Reviewing a minibinder against a putative Cof-like phosphohydrolase

The target, a putative HAD superfamily Cof-like phosphohydrolase from Betaproteobacteria: MSDLFALRREFIGRFDMPIPPEPRFAPENLAMWETMLSEEWQEFQQALADYKAQDPADTAQSTRLMAELTAEGVDVLNVLVGLLLSQGMPVEAMTRAIHEANLKKCVDGQVVRRADGKVLKPPGWQPADKEGVIRQAKSD

The starting binder, 74 residues long: PRRLSRSELKQALKLKAYQLKAFLRSSPVSPDGVRRLERSLRDAARLYLNRRSDEEVEAAVDRFLRIFRAVRKQ

Computed backbone of the complex, before any changes:
């Protein structure tokens, strides 16, 4: 089963939408993606409001509301990914870099104290190099 | 190629409506070409709004895409 980014790249390619081969400011389609994102967000907010107002004893209604909430959430994710891809952004590499840095924060999260008890940041921990991810995608 | 979900068909229709509007503003297209493009997209949108099957809607979207590609080549 293909992942979210692969499915979105396939969708965009199928409909002849430009994906720059590297990160660049591409204003010609940006307003379109921004408008779609705003519309899907409003639909998601409505689905969430309906979901919160459910009667949980009505199983058929609850299942329908879960389906609608999930589908609208996926719509928002897909439009957001489409917007980023329209600018050539390396969504896969950025996701991996941020995830790996966050995991290292948890592993390196052991508390190190000075003799006076002051908590120190673990040596060697670094946040994701987000600009480096962009620079690498440009050189590829 | 995989089948498109209902959600993807909705987004395809919205996306192509925006692209067609932009294309017609920036490119000379014969009156016949404009009618074919607008009719084919409108037909696909109506199938979606009338809750026709995903397969029927996808086929209509594919017909629009074929027409759009042909007009863009001229």
């Amino acid at each position: 089963m293909s992942d979210l980014f692969a499915l979105r790249r396939e969708f965009i390619g199928r409909f002849d939408m430009p994906i720059p081969p590297e990160p660049r400011f591409a204003p010609e389609n940006l307003a379109m993606w921004e408008t779609m994102l705003s519309e899907e967000w409003q639909e998601f907010q409505q689905a969430l409001a309906d979901y919160k107002a459910q009667d949980p004893a009505d199983t058929a209604q609850s299942t329908r509301l879960m389906a609608e909430l999930t589908a609208e959430g996926v719509d928002v994710l897909n439009v957001l990914v489409g917007l980023l891809l329209s600018q050539g952004m390396p969504v896969e590499a950025m996701t991996r870099a941020i995830h790996e840095a966050n995991l290292k924060k948890c592993v390196d999260g052991q508390v190190v104290r000075r003799a006076d008890g002051k908590v120190l940041k673990p040596p060697g921990w670094q946040p994701a190099d987000k600009e480096g991810v962009i620079r690498q995608a440009k050189s590829d | 190629p995989r089948r498109l979900s209902r959600s993807e068909l909705k987004q395809a229709l919205k996306l192509k409506a925006y692209q067609l509007k932009a294309f017609l503003r920036s490119s000379p297209v014969s009156p016949d070409g404009v009618r074919r493009l607008e009719r084919s997209l409108r037909d696909a949108a109506r199938l979606y709004l009338n809750r026709r099957s995903d397969e029927e809607v996808e086929a209509a979207v594919d017909r629009f895409l074929r027409i759009f590609r042909a007009v863009r080549k001229q």

The site is mostly helical. On the target, Phe11, Phe15, Met17, Met32 and Met36 form a hydrophobic surface, flanked by the acids Glu39, Glu40, Glu43 and Asp75 and by Glu10, Arg14 and Asp16. The binder meets it with its N-terminal loop and its first and third helices. Every structure and outcome here comes from computation, and none has been measured. Each round mutates the reference, meaning the best binder so far, and is judged against it.

Round 1 combines Arg2Lys and Lys10Arg. Binder Arg2 pairs with target Glu10 and hydrogen-bonds to the backbone of target Leu7, while binder Lys10 forms salt bridges with target Glu40, Glu43, Glu72 and Asp75. The pair is predicted to be harmful. Lys2 only grazes target Arg14, and Arg10 misses target Glu40. Both charges are conserved, so side-chain shape seems to matter too.

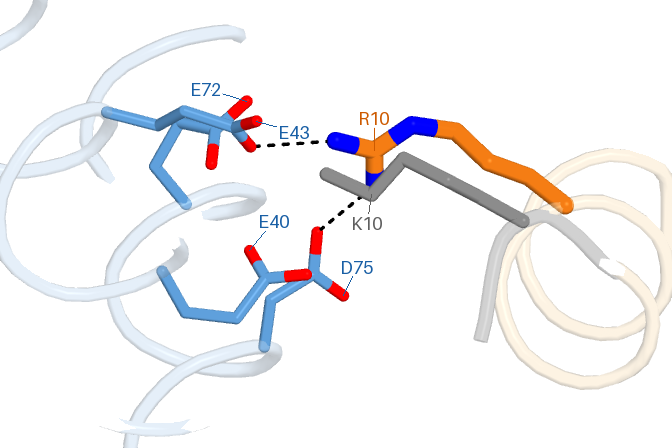
Lys10Arg beside target Glu40, Glu43, Glu72 and Asp75, with the old side chain gray, the new one orange and target residues blue. Throughout, dashed lines are the polar contacts of just the one model drawn; the description keeps to bonds found in a majority of the models.

Round 2 tests Ala12Gly in the first helix, where the alanine rests against target Phe11 and Phe15. This is predicted to be helpful, and Gly12 enters the reference. The glycine hardly reaches either ring, and binder Lys10 loses several salt bridges, so the contacts do not explain the gain. Removing the methyl group may relieve crowding.

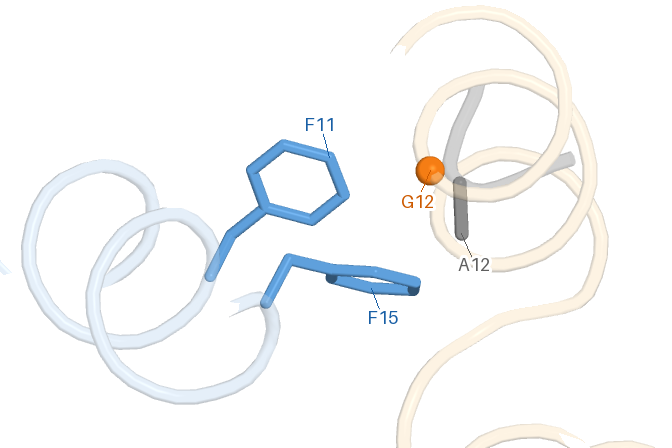
Ala12Gly beside target Phe11 and Phe15.

Round 3 makes Gly12Lys and Gln19His. The glycine lies close to the two target phenylalanines, and the glutamine touches target Met17. The prediction is very harmful, with no reliable placement of the binder. A long, charged lysine probably fits poorly where even alanine does worse than glycine, though the histidine may contribute.

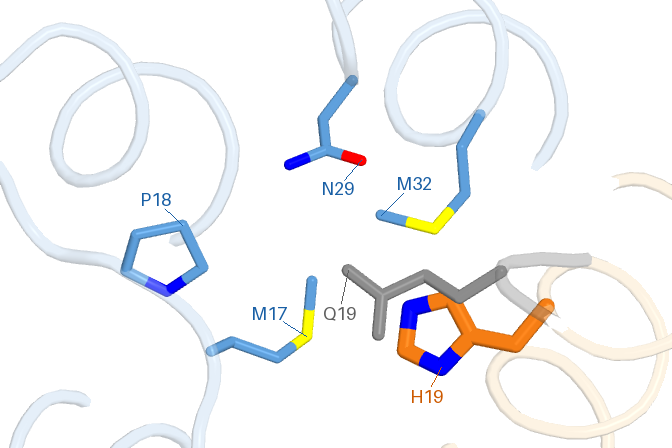
Gln19His with target Met17, Pro18, Asn29 and Met32.

Round 4 changes the third helix with Arg69Asn and Arg72Tyr. Binder Arg69 forms a salt bridge with target Asp16, which binder Arg72 only brushes. Together the mutations are predicted to be very harmful. Asn69 scarcely reaches the aspartate and Tyr72 finds no stable partner, making the lost charge pair a likely cause.

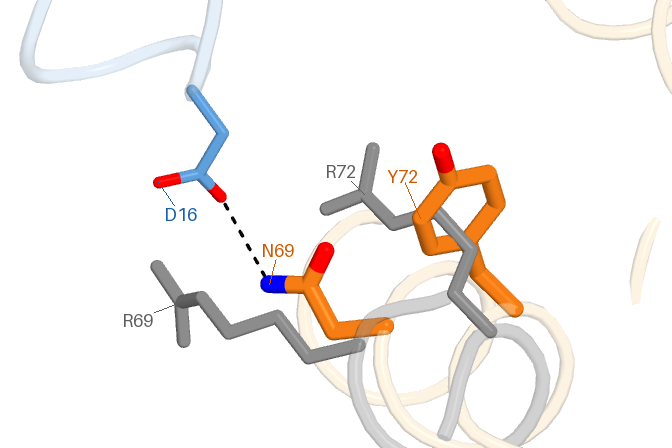
Arg69Asn and Arg72Tyr near target Asp16.

Round 5 introduces Pro1Glu and Glu8Gln. The proline makes marginal contact with target Arg14, and the glutamate lies against target Phe11. A harmful effect is predicted. Glu1 has no lasting contact, Gln8 still meets the ring, and binder Tyr18 even gains a hydrogen bond to target Glu39. These contacts leave the decline unexplained.

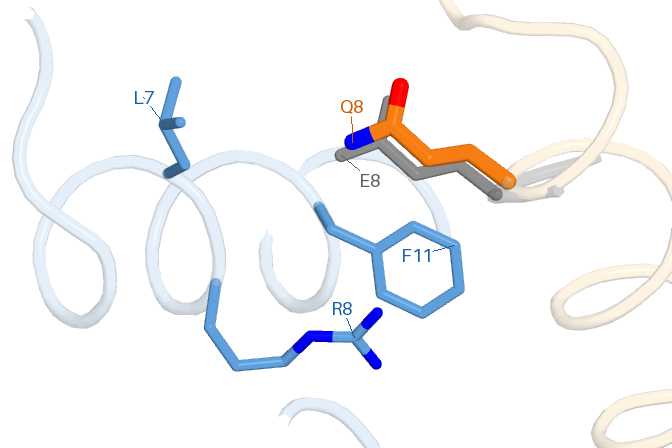
Glu8Gln with target Leu7, Arg8 and Phe11.

Round 6 pairs Leu15Phe with Lys16Pro. The leucine sits among target Phe11, Met17, Met32, Trp33 and Met36, and the lysine lies on target Phe15 and hydrogen-bonds to its backbone. This combination is predicted to be severely harmful, and the complex cannot be modelled with confidence. The new ring may be too bulky, or proline may disrupt the binder's first helix.

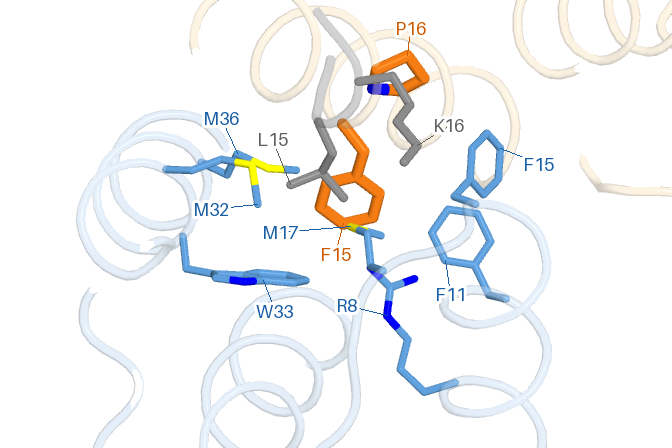
Leu15Phe and Lys16Pro with target Phe11, Phe15, Met17, Met32, Trp33 and Met36.

Round 7 brings Ser7Glu and Arg69Glu, replacing a hydrogen bond to target Asp75 and the salt bridge to target Asp16. The change is predicted to be strongly harmful. Glu7 puts a negative charge next to target Asp75, and Glu69 holds no steady contact. Repulsion is plausible at both positions.

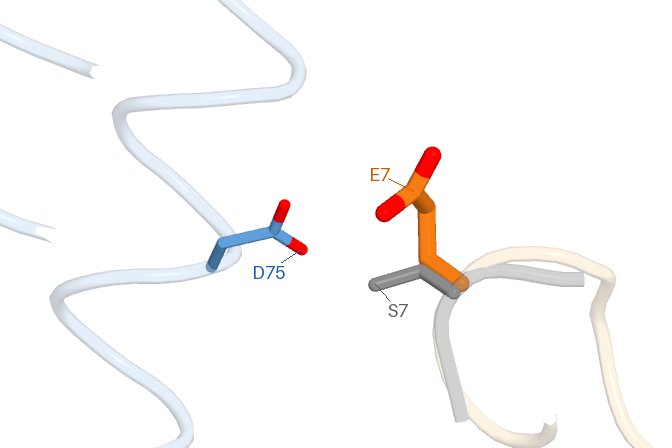
Ser7Glu beside target Asp75.

Round 8 tries Gln19Met and Arg72Lys. The glutamine contacts target Met17, and the arginine is at the edge of target Asp16. The pair is predicted to be helpful, and both join the reference. Met19 spans target Met17 and Met32, Lys72 has no regular partner, and binder Gln11 gains a hydrogen bond to target Glu40. Added nonpolar contact is a reasonable explanation, although neither mutation is tested alone.

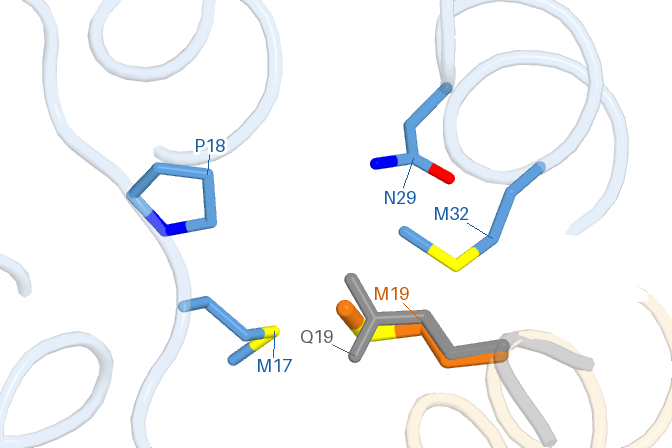
Gln19Met with target Met17, Pro18, Asn29 and Met32.

Round 9 combines Arg2Lys with Glu8Arg. Binder Arg2 still holds target Leu7 and Glu10, and binder Glu8 touches target Phe11. The result is predicted to be very harmful, leaving the binding pose uncertain. Lysine may again be a poor substitute at position 2, and a positive charge at position 8 could repel the nearby target Arg8.

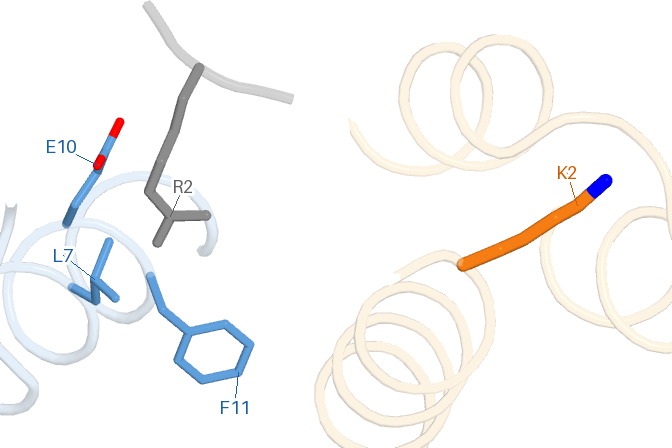
Arg2Lys, with the variant laid onto the earlier design's pose, beside target Leu7, Glu10 and Phe11.

Round 10 makes Lys10Tyr and Tyr18Thr. In the reference, the lysine pairs with target Glu43 and Asp75, and the tyrosine lies on target Met32. A large harmful effect is predicted. Thr18 keeps the methionine contact, but Tyr10 has no stable partner, and binder Arg2 and Ser7 lose hydrogen bonds. Removing a positive charge from the target's acid cluster probably accounts for some of this.

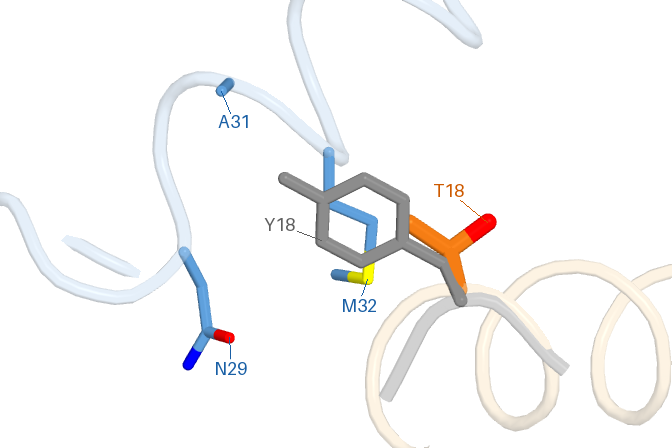
Tyr18Thr with target Asn29, Ala31 and Met32.

Round 11 tests Glu8Asp and Tyr18Arg, at positions touching target Phe11 and Met32 respectively. These are predicted to be harmful. Asp8 gains a salt bridge with target Arg8, and Arg18 gains one with target Glu39 while also reaching target Met36. However, binder Arg2 loses its hydrogen bond to target Leu7, and binder Gln11 its bond to target Glu40. The new charge pairs may come at the expense of fit elsewhere.

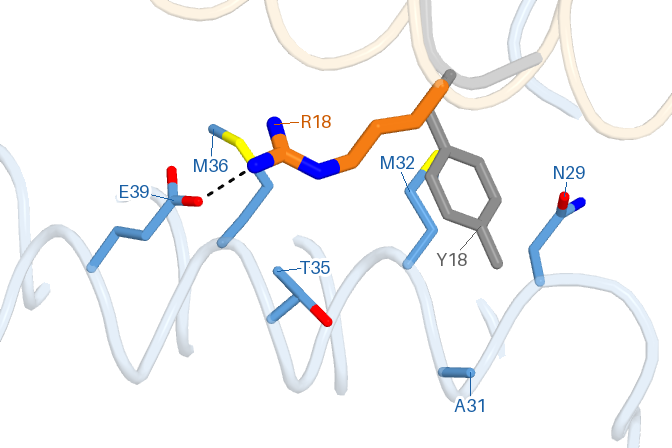
Tyr18Arg with target Met32, Thr35, Met36 and Glu39.

Round 12 introduces Leu4Arg and Gln11Asn. The leucine lies against target Arg14 and Phe15. The glutamine touches target Met36 and hydrogen-bonds to target Arg8, Glu40 and the backbone of Asp75. The pair is predicted to be highly harmful, and no dependable pose emerges. Arg4 would bring a like charge toward target Arg14, while asparagine may be too short to fill position 11.

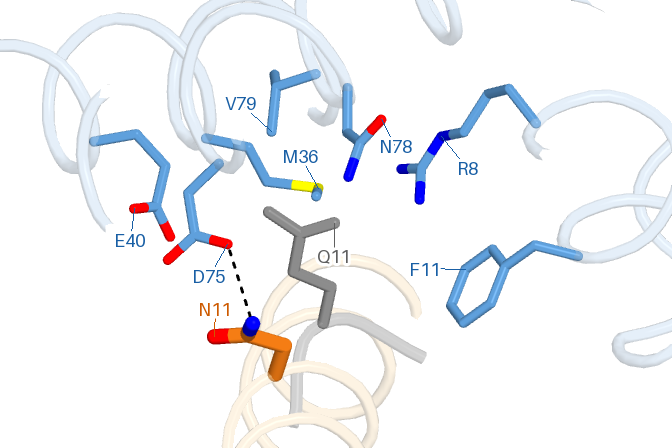
Gln11Asn with target Arg8, Met36, Glu40, Asp75, Asn78 and Val79.

Round 13 pairs Leu4His with Leu65Ala. Both leucines cover target Phe15, with binder Leu4 also touching target Arg14 and binder Leu65 touching target Asp16. Replacing them is predicted to be very harmful, and the binder's position becomes unclear. Stripping nonpolar cover from the same ring at two points is a likely reason.

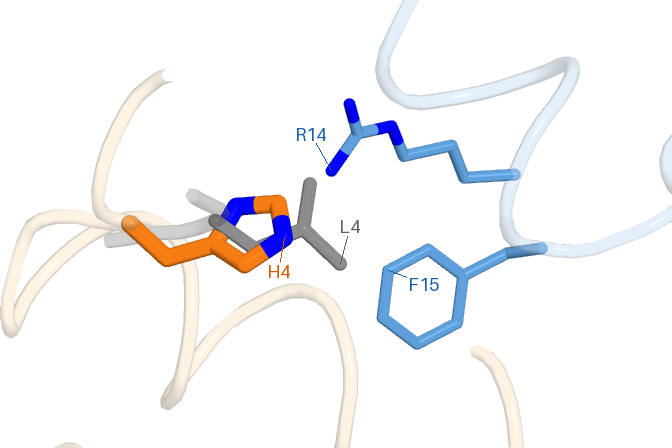
Leu4His beside target Arg14 and Phe15.

Round 14 makes Ser7Tyr and Glu8Ile. The serine hydrogen-bonds to target Asp75, and the glutamate rests on target Phe11. Here the prediction is strongly harmful, without a trustworthy model of the complex. Tyrosine may not fit the serine's space, and isoleucine removes an acid from the vicinity of target Arg8.

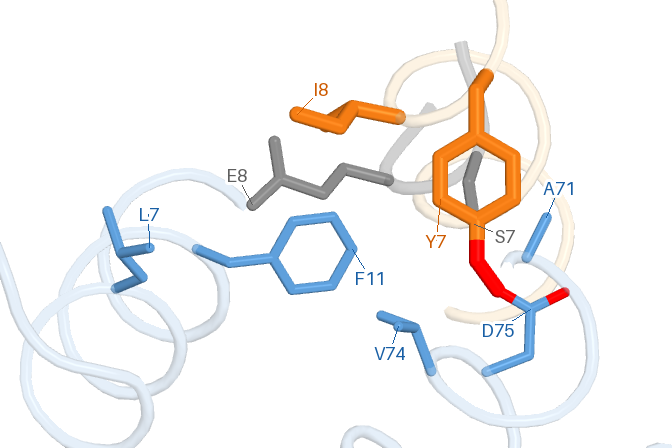
Ser7Tyr and Glu8Ile with target Leu7, Phe11, Ala71, Val74 and Asp75.

Round 15 tests Arg2Pro alone. The arginine engages target Leu7 and Glu10, and its backbone hydrogen-bonds to target Arg14. The mutation is predicted to be very harmful. Pro2 retains only the backbone bond, and binder Gln11 loses its bond to target Glu40. With the lysine variants, this suggests that arginine's reach and guanidinium group anchor the loop.

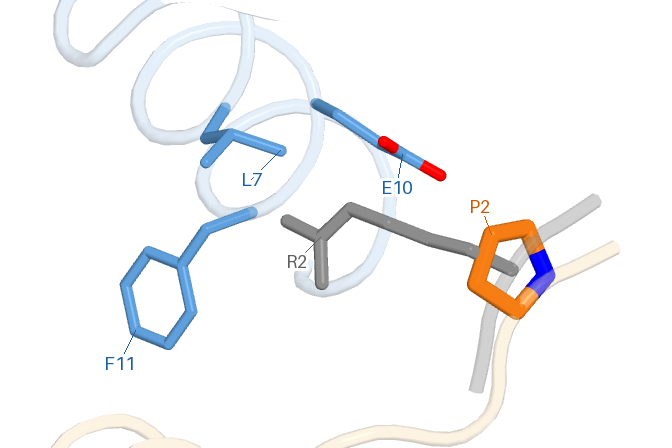
Arg2Pro with target Leu7, Glu10 and Phe11.

Round 16 combines Leu15Glu and Arg69Asp. The leucine occupies the target's methionine-rich patch, and the arginine pairs with target Asp16. These mutations are predicted to be severely harmful, and no convincing pose remains. One would bury a carboxylate among nonpolar side chains and the other would set acid against acid, so either could be responsible.

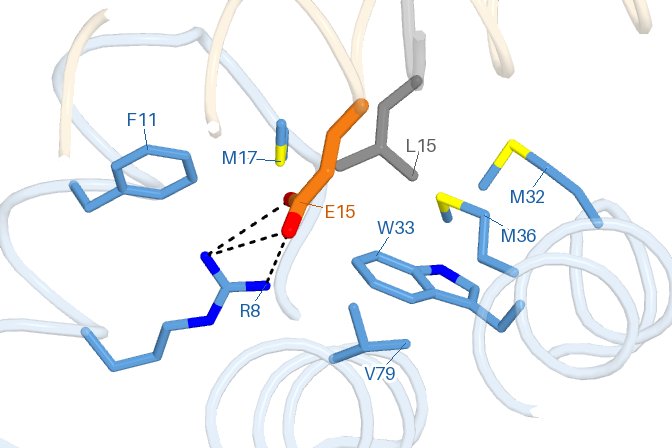
Leu15Glu with target Phe11, Met17, Met32, Trp33 and Met36.

Round 17 tries Glu8Met and Arg69Phe, at the contacts with target Phe11 and Asp16. Again a very harmful effect is predicted, with the binder left unplaced. Neither nonpolar side chain can pair with a charge. Every replacement of binder Arg69 has removed its positive charge and fared badly, though always alongside another mutation.

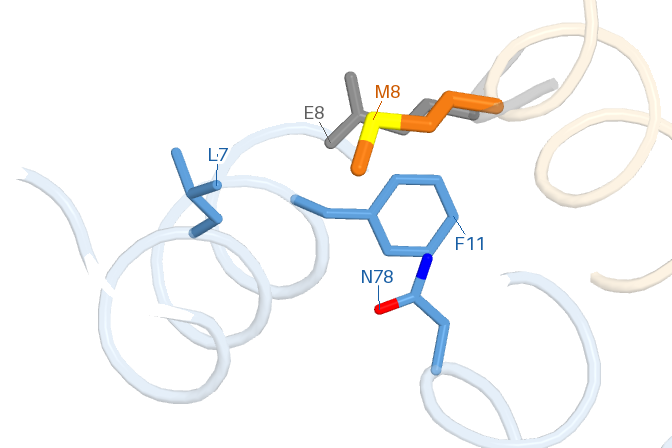
Glu8Met with target Leu7, Phe11 and Asn78.

Round 18 makes Gln11Leu and Leu15Ala. The glutamine hydrogen-bonds to target Arg8, Glu40 and the Asp75 backbone, while the leucine contacts target Phe11, Trp33 and the three nearby methionines. The pair is predicted to be helpful and becomes the reference. Leu11 fits against target Met36, Glu40, Asp75, Asn78 and Val79, and Ala15 still touches target Met17, Met32 and Met36. Binder Glu8 and Lys14 gain salt bridges with target Arg8 and Glu40 respectively, although binder Arg2 now lies near the like charge of target Arg8. Shifting nonpolar bulk one helical turn may seat the helix better, but the two mutations cannot be credited separately.

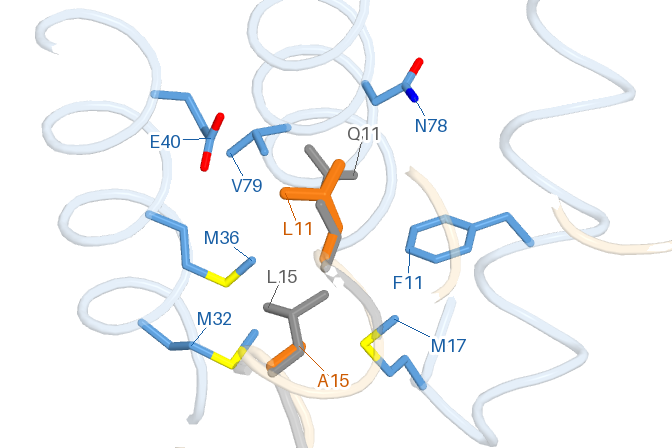
Gln11Leu and Leu15Ala with target Phe11, Met17, Met32, Met36, Glu40, Asn78 and Val79.

The best design overall carries Gln11Leu, Ala12Gly, Leu15Ala, Gln19Met and Arg72Lys: PRRLSRSELKLGLKAKAYMLKAFLRSSPVSPDGVRRLERSLRDAARLYLNRRSDEEVEAAVDRFLRIFRAVKKQ

It is predicted to be a large improvement on the starting binder, and its interface is modelled with confidence.

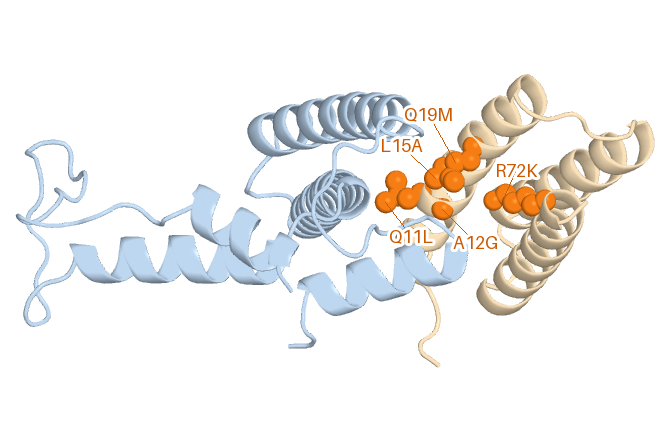
The final complex, with the target pale blue, the binder pale orange and side chains that differ from the start as orange spheres.

Against this target, the predictions favor a nonpolar center with carefully distributed bulk. On the binder, that means leucine at 11 together with alanine at 15, glycine at 12 facing the target's phenylalanines, and methionine at 19 against target Met17 and Met32. Binder Leu4 and Leu65 are best kept over target Phe15.

Around that center, the predictions favor arginine at binder position 2 for target Leu7 and Glu10, serine at 7 for target Asp75, and glutamate at 8 for target Arg8 and Phe11. Binder Lys10 and Lys14 serve the acid cluster, and binder Arg69 serves target Asp16. They disfavor acids facing target Asp16 or Asp75, charged or bulky residues at binder positions 12 and 15, and proline at 2 or 16. Only Ala12Gly and Arg2Pro are tested singly, so the other preferences are inferred from paired mutations and modelled contacts.